Designing a minibinder for a LysR substrate binding domain

The target is the LysR substrate binding domain protein from Mycobacterium; the sequence shown may be one domain of it.

Target sequence: MILTATNSEHAIAAVRGGAADLGFVENPGPPKGLGSCVVGHDELVIVVPPGHKWTRRAHPVSAGELAQTPLVTREPRSGIRDSLTVALRQVLGDDVRQASPVLELSSAAAMRAAVLAGAGPAAMSRLAVADDLAVGRLSAVPVPELDLRRQFRAIWVGGRTPPAGAIRELLSHIRSG

Starting binder, 63 residues: MSRKEILEKFRSEVTSEMWEVYGRRILLYLFEIVDKYGVDIEVSVFDNKGKLKSKLKVESENR

In silico complex, binder last:
Amino acid sequence: MILTATNSEHAIAAVRGGAADLGFVENPGPPKGLGSCVVGHDELVIVVPPGHKWTRRAHPVSAGELAQTPLVTREPRSGIRDSLTVALRQVLGDDVRQASPVLELSSAAAMRAAVLAGAGPAAMSRLAVADDLAVGRLSAVPVPELDLRRQFRAIWVGGRTPPAGAIRELLSHIRSG
Amino acid sequence: MSRKEILEKFRSEVTSEMWEVYGRRILLYLFEIVDKYGVDIEVSVFDNKGKLKSKLKVESENR
């Protein structure tokens, strides 16, 4: 049994071609001709340190203000960075100009450290910062104009039901747990 | 490679936060499934351009 963790286009091709028995993709709709199911949810959260100016004002951060703010970001080909860009374009148009990042970092841990140190706001996975949000080490800033939801989807060859045996049991554990 | 080493290498190689957060849980389920069915599983890790970064072989310990 072969699993793949890659971008949507390559995961779909690997499963269709038989190079992988099971793939996982982020943020696509159901792929044509493949069985699939949603197995996880996430969302991007704009995070800042406690006491940041965005936490102390009455009006929410707009998509325009976020776009004009230098952010702590991932590397250029990160799914998180691309998801934010797509969300901004959906609201502000395809020609939106984002401010240059204050930092480009290659891991969630490095981004978290930079945000904690006050380098700038960041768009981060809620899954990556859940503990920090719960204890108040980071604050989430709403940007209500943006749709920042993300889905995690399993894909396989076949119909609505995954192949019996190991794949079906694995997906049952992932979905129930 | 030990299962601990597989978990660490997988976590270091994935570029998705959903994989960084879910990856340990998914791999732990994979270890159970591999042992139950007596099969070997290969996990291929790719970057966001589709370039292969590594292949991680998870082998049954019940053989």

Every structure, contact and binding outcome described here is a computer prediction, and none has been measured in a laboratory.

The first round begins from the starting design, which serves as the running best. Three substitutions go in together: E17M and Y29F on the binder's second helix, and S44D on its first strand. What happens to predicted binding?

Computed binding stays about level, so the starting design remains the running best. Glu17 forms a salt bridge with the target's Arg74 and packs on its Ile80 and Ser125; Met17 gives up that charge pairing and lies against target Ser125, Leu127 and Ala128. Tyr29 packs on target His173 and Ile174, while Phe29 covers Glu169, Leu170 and His173. Residue 44 keeps its backbone pairing with the target's Leu3 and Ala5. Perhaps the greasy contact gained offsets the charge lost, but three joint substitutions cannot show this.

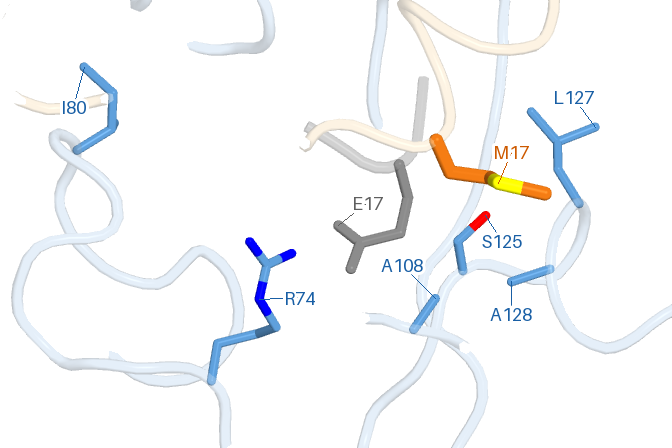
Close-up of E17M, with the old side chain in gray, the new one in orange, and the target's Arg74, Ile80, Ala108, Ser125, Leu127 and Ala128 in blue. Dashes in these pictures mark polar contacts in a single prediction; only those that persist from model to model count as bonds in the text.

The next round tries E20Q on the second helix and V45F on the first strand. Does either a lost charge or a larger ring matter here?

The pair ranks about the same in silico, and the running best is unchanged. Residue 20 has no steady target contact as Glu or as Gln. Val45 only grazes the target's Ala5, and Phe45 packs against it. One small alanine probably offers too little surface for the ring to make a difference.

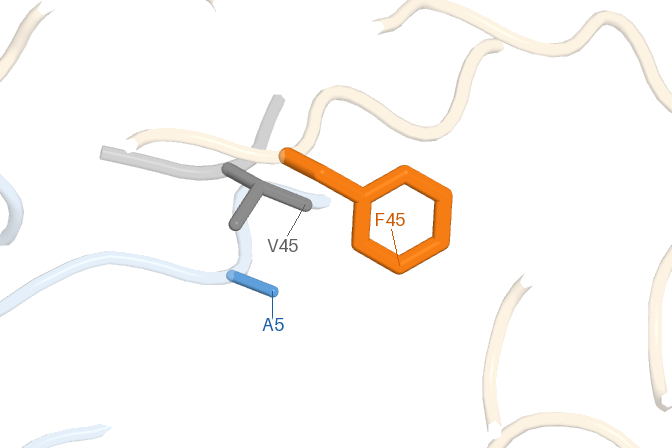
Close-up of V45F beside the target's Ala5.

Now a single substitution, D40Y, at the start of the binder's first strand. Would an aromatic side chain find something to hold?

It is expected neither to help nor to hurt, and the running best stands. Both Asp40 and Tyr40 make only slight contact with the target's Met1. Elsewhere, binder Glu20 gains a salt bridge with target Arg74, while Glu17 loses its packing on Ser125 and Met18 its packing on Asp42. The likely reason for the flat result is that residue 40 sits at the margin of the interface.

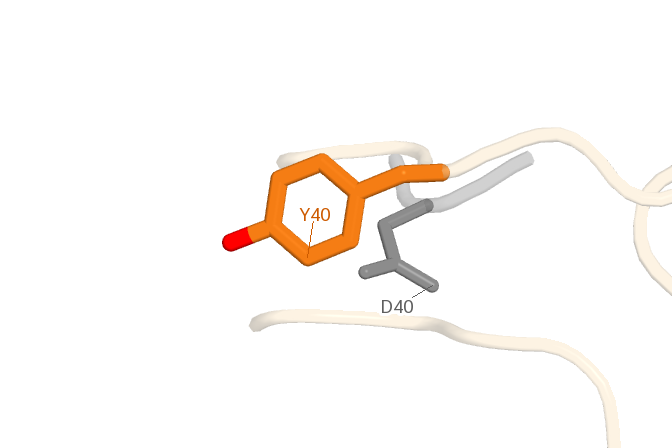
Close-up of D40Y, where no target residue is close enough to be drawn.

Y29L, on the second helix, is tested alone. Can a branched aliphatic side chain stand in for the aromatic one?

In silico the two are nearly indistinguishable, so Tyr29 stays. Tyr29 packs on the target's His173 and Ile174; Leu29 touches both and adds Leu170. The surface here is partly greasy, which may be why either side chain is tolerated.

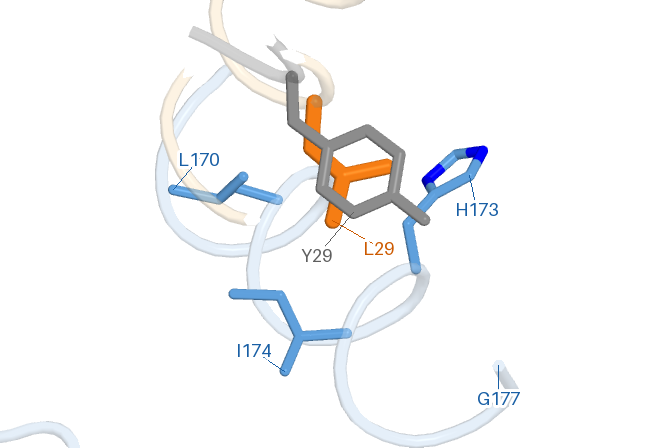
Close-up of Y29L with the target's Leu170, His173, Ile174 and Gly177.

Two polar substitutions come next: S16D near the start of the second helix and E42N on the first strand. How does the design respond?

It outperforms the running best in silico and replaces it. Asp16 loses the hydrogen bond that Ser16 made to the target's Glu26. Glu42 had paired backbone to backbone with target Met1 and Leu3; Asn42 pairs instead with Asp21 and Leu22 and packs on Ala20. The whole binder shifts: Trp19 leaves the target's Ala5, Phe24 and Phe152, while Phe10 moves onto Phe24 and Phe152, and Val14 onto Phe152. The new strand pairing may favor this pose, but the two substitutions arrive together, so neither can be credited.

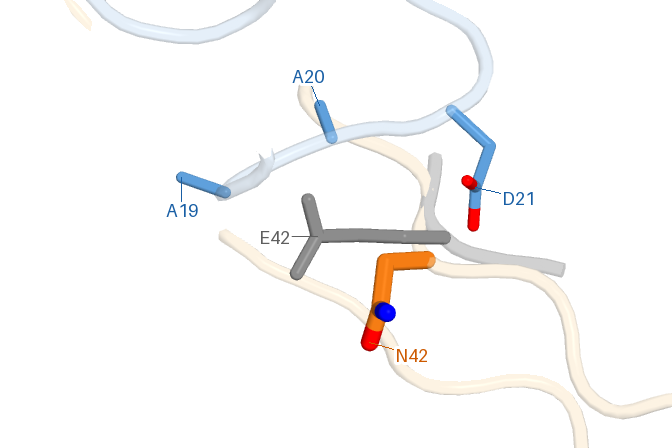
Close-up of E42N with the target's Ala19, Ala20 and Asp21, the old binder laid onto the new pose.

From this new running best, three substitutions are made: F10Y on the first helix, I41V on the first strand and K55S on the second strand. What do these modest trims do?

Computed binding goes down sharply, and the trio is dropped. Phe10 packs on the target's Phe24 and Phe152, but Tyr10 has no steady contact. Ile41 and Val41 both touch the target only lightly, as does Lys55, and Ser55 not at all. The pose shifts again, and binder Thr15 loses its hydrogen bonds to target Glu26. Tyrosine's added hydroxyl may suit a greasy aromatic pocket poorly, though the blame cannot be assigned to one substitution.

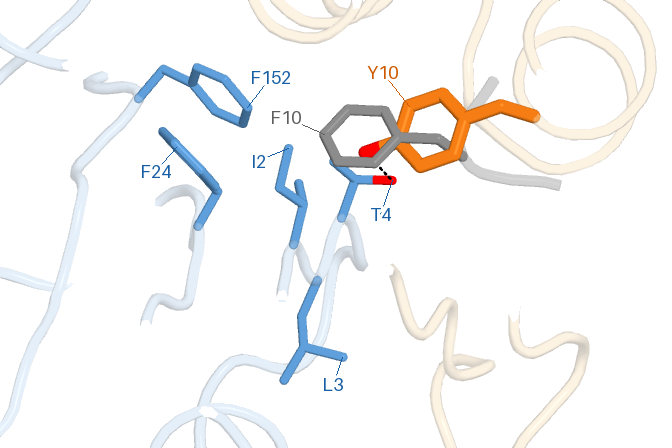
Close-up of F10Y with the target's Ile2, Leu3, Thr4, Phe24 and Phe152.

Consider Y22Q alone, in the middle of the second helix. Is a polar side chain of moderate size enough?

It ranks far worse in silico, and Tyr22 is kept. Tyr22 packs on the target's Val39, Gly40 and His41, and its side chain hydrogen-bonds to the backbone of His41. Gln22 merely brushes Val39. Phe10 and Val14 also lose their places on the target, while Trp19 returns to Phe24 and Phe152. Glutamine probably falls short because it lacks the broad aromatic ring.

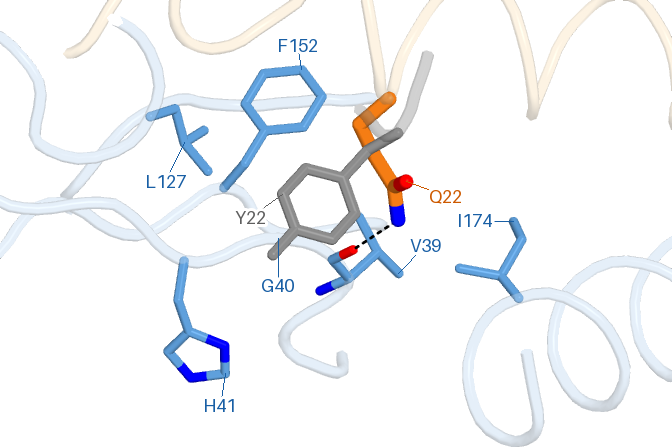
Close-up of Y22Q with the target's Val39, Gly40, His41, Leu127, Phe152 and Ile174.

Position 22 returns in a group of three: F10L on the first helix, Y22P on the second, and K49D in the loop after the first strand. Can a new charge at 49 carry the other two?

No: the design underperforms badly in silico and is set aside. Asp49 does gain a salt bridge with the target's Arg77 and packs on Asn7, in place of Lys49's backbone pairing with Asn7. But Leu10 loses Phe24 and Phe152, and Pro22 keeps only a faint touch on Val39. Proline also tends to disrupt helices, a plausible part of the loss that this combination cannot isolate.

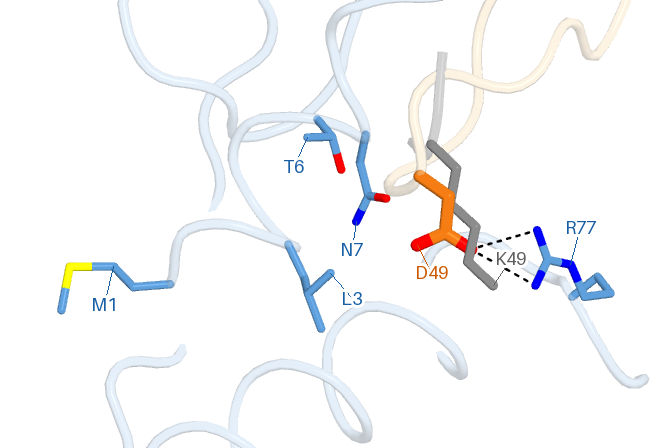
Close-up of K49D with the target's Met1, Leu3, Thr6, Asn7 and Arg77.

This round pairs I26Q on the second helix with K49W in the loop. What follows when a greasy residue turns polar and a charged one turns aromatic?

Predicted binding falls steeply, and the running best holds. Ile26 packs on the target's Phe24, Val39, Phe152 and Ile174, and Lys49 pairs through its backbone with Asn7. For the variant, the model settles on no reliable placement, so its new contacts cannot be read. Putting a polar amide among greasy neighbors is a likely contributor, but K49W is untested on its own.

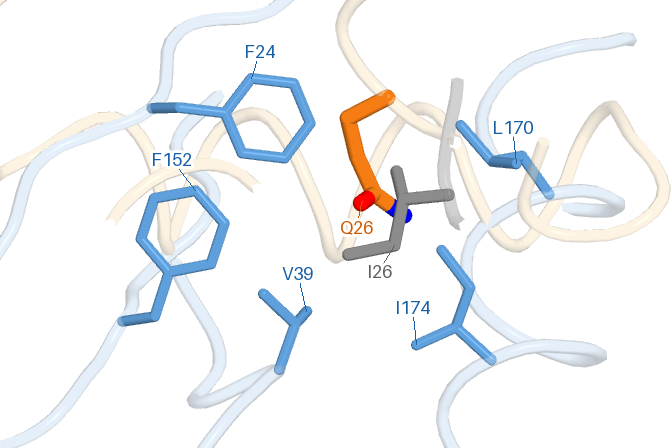
Close-up of I26Q, the variant laid onto the earlier design's pose, with the target's Phe24, Val39, Phe152, Leu170 and Ile174.

E17M comes back, this time alone and in the shifted pose. Glu17 now has no salt bridge with Arg74. Is methionine the better fit?

It ranks worse in silico, so Glu17 remains. Glu17 packs on the target's Ser125, Leu127 and Ala128; Met17 keeps the last two. Nearby, Thr15 loses its side-chain hydrogen bond to target Glu26, and Met18 its packing on Glu26 and Arg150. Those neighboring losses may account for the drop, since the contacts at position 17 itself hardly do.

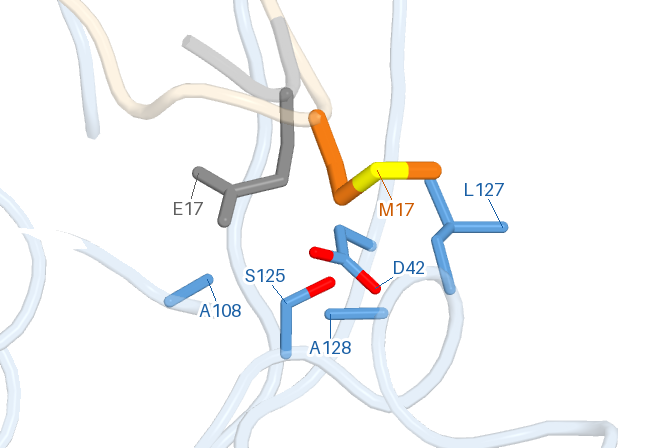
Close-up of E17M with the target's Asp42, Ala108, Ser125, Leu127 and Ala128.

What if position 17 becomes histidine, E17H, while V43W enlarges a residue on the first strand?

The pair is expected to hurt, and it is not carried forward. His17 gains a hydrogen bond to the backbone of the target's Leu127 and still packs on Leu127 and Ala128. Val43 packs on target Phe24, whereas Trp43 lands on Leu3. The pose shifts, and Phe10 and Val14 lose their target contacts. Tryptophan's bulk may be what the strand cannot absorb, although the histidine could share the blame.

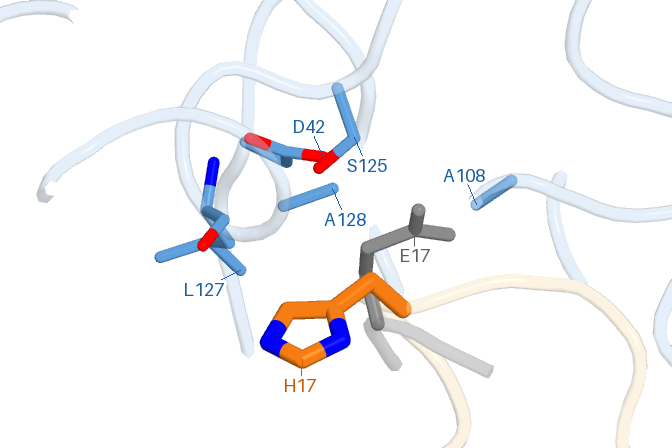
Close-up of E17H with the target's Asp42, Ala108, Ser125, Leu127 and Ala128.

Position 29 is revisited with Y29E, alone. How does an acid fare where an aromatic ring sits?

Computed binding goes up, and Glu29 joins the running best. Tyr29 packs on the target's Leu170 and His173; Glu29 hydrogen-bonds to His173 and packs on Ile174. Binder Ile33 also gains packing on Leu170. An acid is a natural partner for histidine, which can carry positive charge, and that may explain the gain.

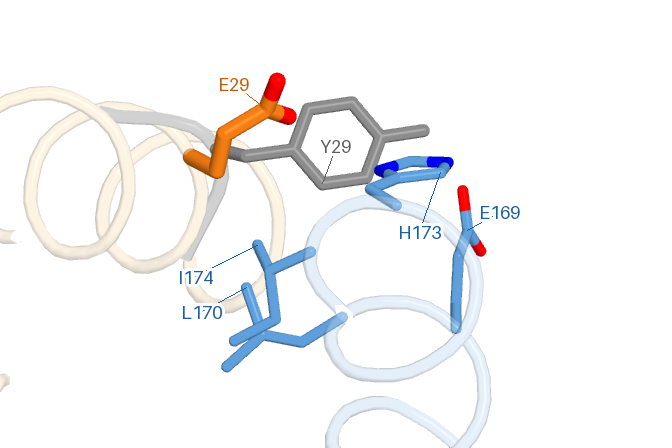
Close-up of Y29E with the target's Glu169, Leu170, His173 and Ile174.

Three substitutions follow: F10H on the first helix, I26S on the second and S44N on the first strand. Do smaller or more polar side chains serve at these places?

The design ranks far worse in silico, and all three are discarded. His10 loses the target's Phe24 and Phe152. Ser26 keeps Phe24 and Ile174 but gives up Val39 and Phe152. Asn44 retains the backbone pairing with Leu22 and Phe24 and even adds packing on Ala20. The loss of greasy contact at 10 and 26 is the likelier cause, though the three are not separated.

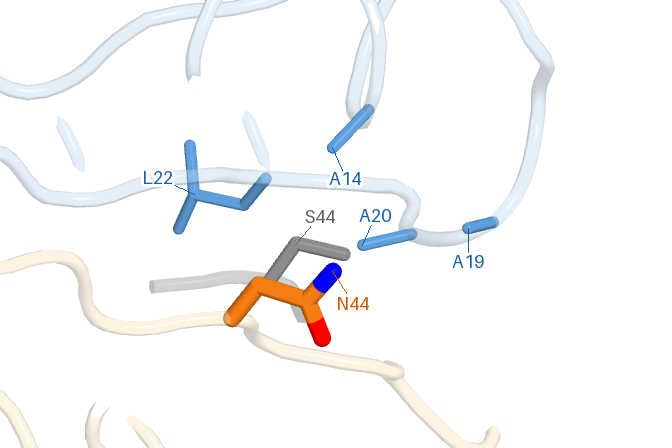
Close-up of S44N with the target's Ala14, Ala19, Ala20 and Leu22.

Next come W19Y and G23A on the second helix, with N48S in the loop after the first strand. Do these small changes add up to anything?

They outperform the running best in silico and are carried forward. Residue 19 has no steady target contact before or after. Gly23 has none either, but Ala23 packs on the target's Phe152. Residue 48 stays a light toucher. Thr15 gains packing on Glu26, Met18 on His41 and Ile41 on Ile167. Alanine's extra methyl group offers one plausible source of the gain, not a proven one.

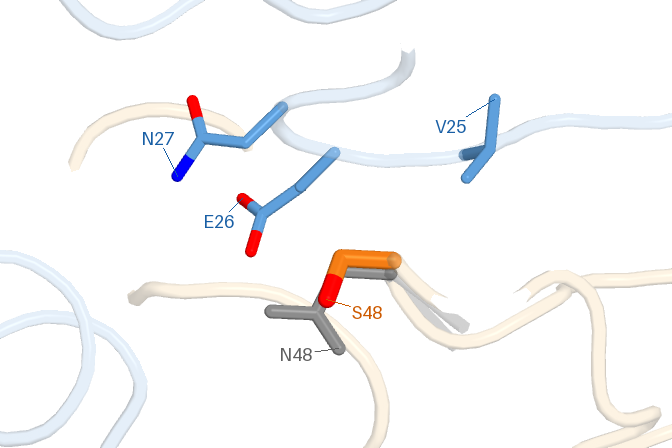
Close-up of N48S with the target's Val25, Glu26 and Asn27.

On the first strand, I41V and S44F are made together. Does a large ring at 44 pay for a trimmed side chain at 41?

Apparently not: the pair ranks worse in silico, and the running best stays. Phe44 packs on the target's Ala14, Ala19 and Ala20 and keeps the backbone pairing with Leu22 and Phe24. Val41 loses Ile41's packing on Ile167 and only skims Asp21. The shorter side chain may cost something, but the contacts do not fully explain the result.

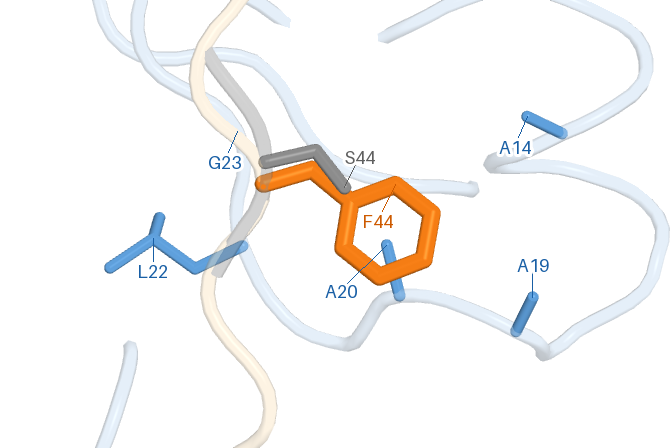
Close-up of S44F with the target's Ala14, Ala19, Ala20, Leu22 and Gly23.

A23V and Y37S, both on the second helix, enlarge one residue and shrink another. Where does that leave the design?

Well behind in silico, so both are rejected. Val23 still packs on the target's Phe152. Tyr37 packs on Gly165, Ala166 and Glu169 and hydrogen-bonds to Glu169; Ser37 just grazes Ala166. Thr15 also loses its contacts with Glu26. Serine is probably too small to replace tyrosine's reach, but the valine is not cleared.

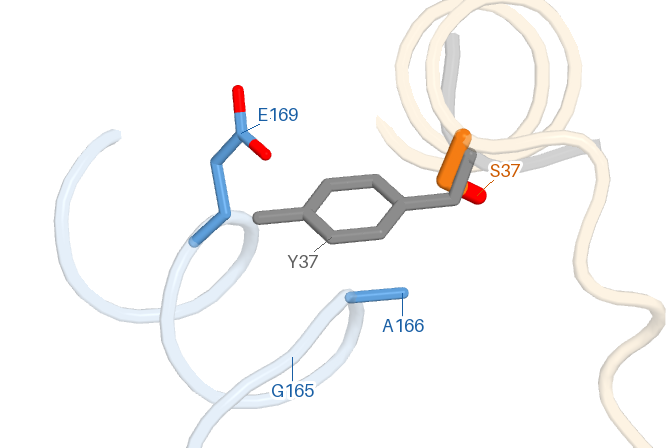
Close-up of Y37S with the target's Gly165, Ala166 and Glu169.

Finally for this pose, consider M18L on the second helix with N42E and S44E on the first strand. What do a shorter side chain and two acids do?

Predicted binding drops heavily, and none is kept. Met18 packs on the target's Glu26, His41, Asp42, Arg150, Gln151 and Phe152; Leu18 keeps only Glu26 and Phe152. Glu42 loses the paired backbone bonds with Asp21 and Leu22, and Glu44 those with Leu22 and Phe24. Two new acids near the target's Asp21 may repel it, though the three effects are tangled.

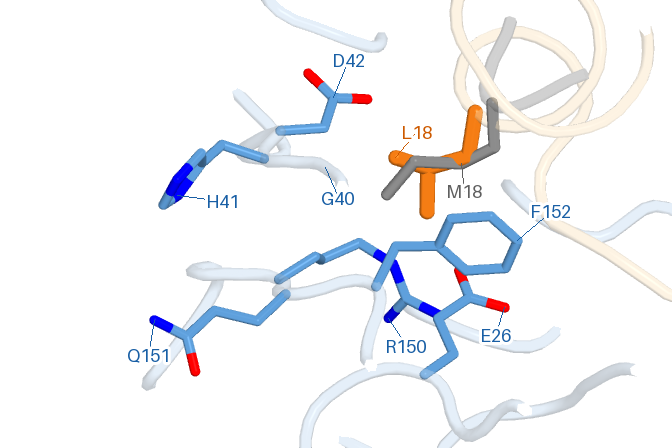
Close-up of M18L with the target's Glu26, Gly40, His41, Asp42, Arg150, Gln151 and Phe152.

The overall best is therefore the design that gained W19Y, G23A and N48S, on top of S16D, E42N and Y29E. It is predicted to bind far better than the starting design.

Final binder: MSRKEILEKFRSEVTDEMYEVYARRILLELFEIVDKYGVDINVSVFDSKGKLKSKLKVESENR

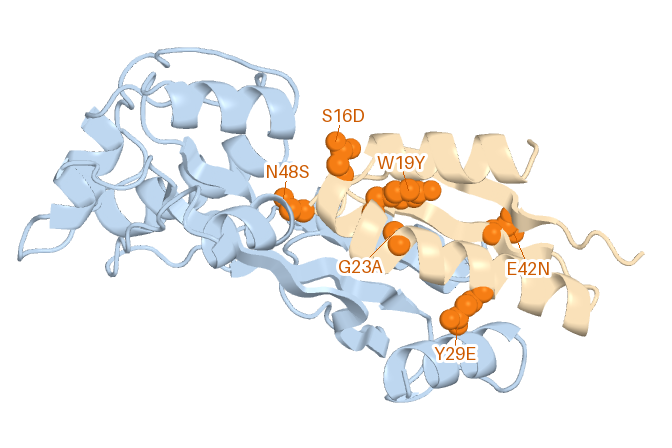
The whole final complex, with the target in pale blue, the binder in pale orange, and the side chains that differ from the start as orange spheres.

What does this target want from a binder? The predictions favor a greasy core against the target's Phe24 and Phe152: Phe at 10, Ile at 26 and Met at 18. Every replacement tried at these positions ranked far worse, though always in company. Tyr22 has the firmest support, since Y22Q failed alone; it supplies a ring and a hydrogen bond to the backbone of His41. Tyr37, reaching Glu169, also looks worth keeping. At 29, an acid facing His173 is favored in the shifted pose; Phe and Leu were tried only in the earlier one. Glu17 is best left alone there, for reasons the contacts leave unclear. On the strand, Asn42 and Ser44 accompany good backbone pairing with Asp21, Leu22 and Phe24, and Ile41 and Val43 add modest packing. The predictions advise against polar side chains in the greasy core, proline within the second helix, and, more tentatively, acids on the strand near Asp21 or bulky rings at 43 and 44. A single new salt bridge, as at 49, should not be expected to make up for a lost core.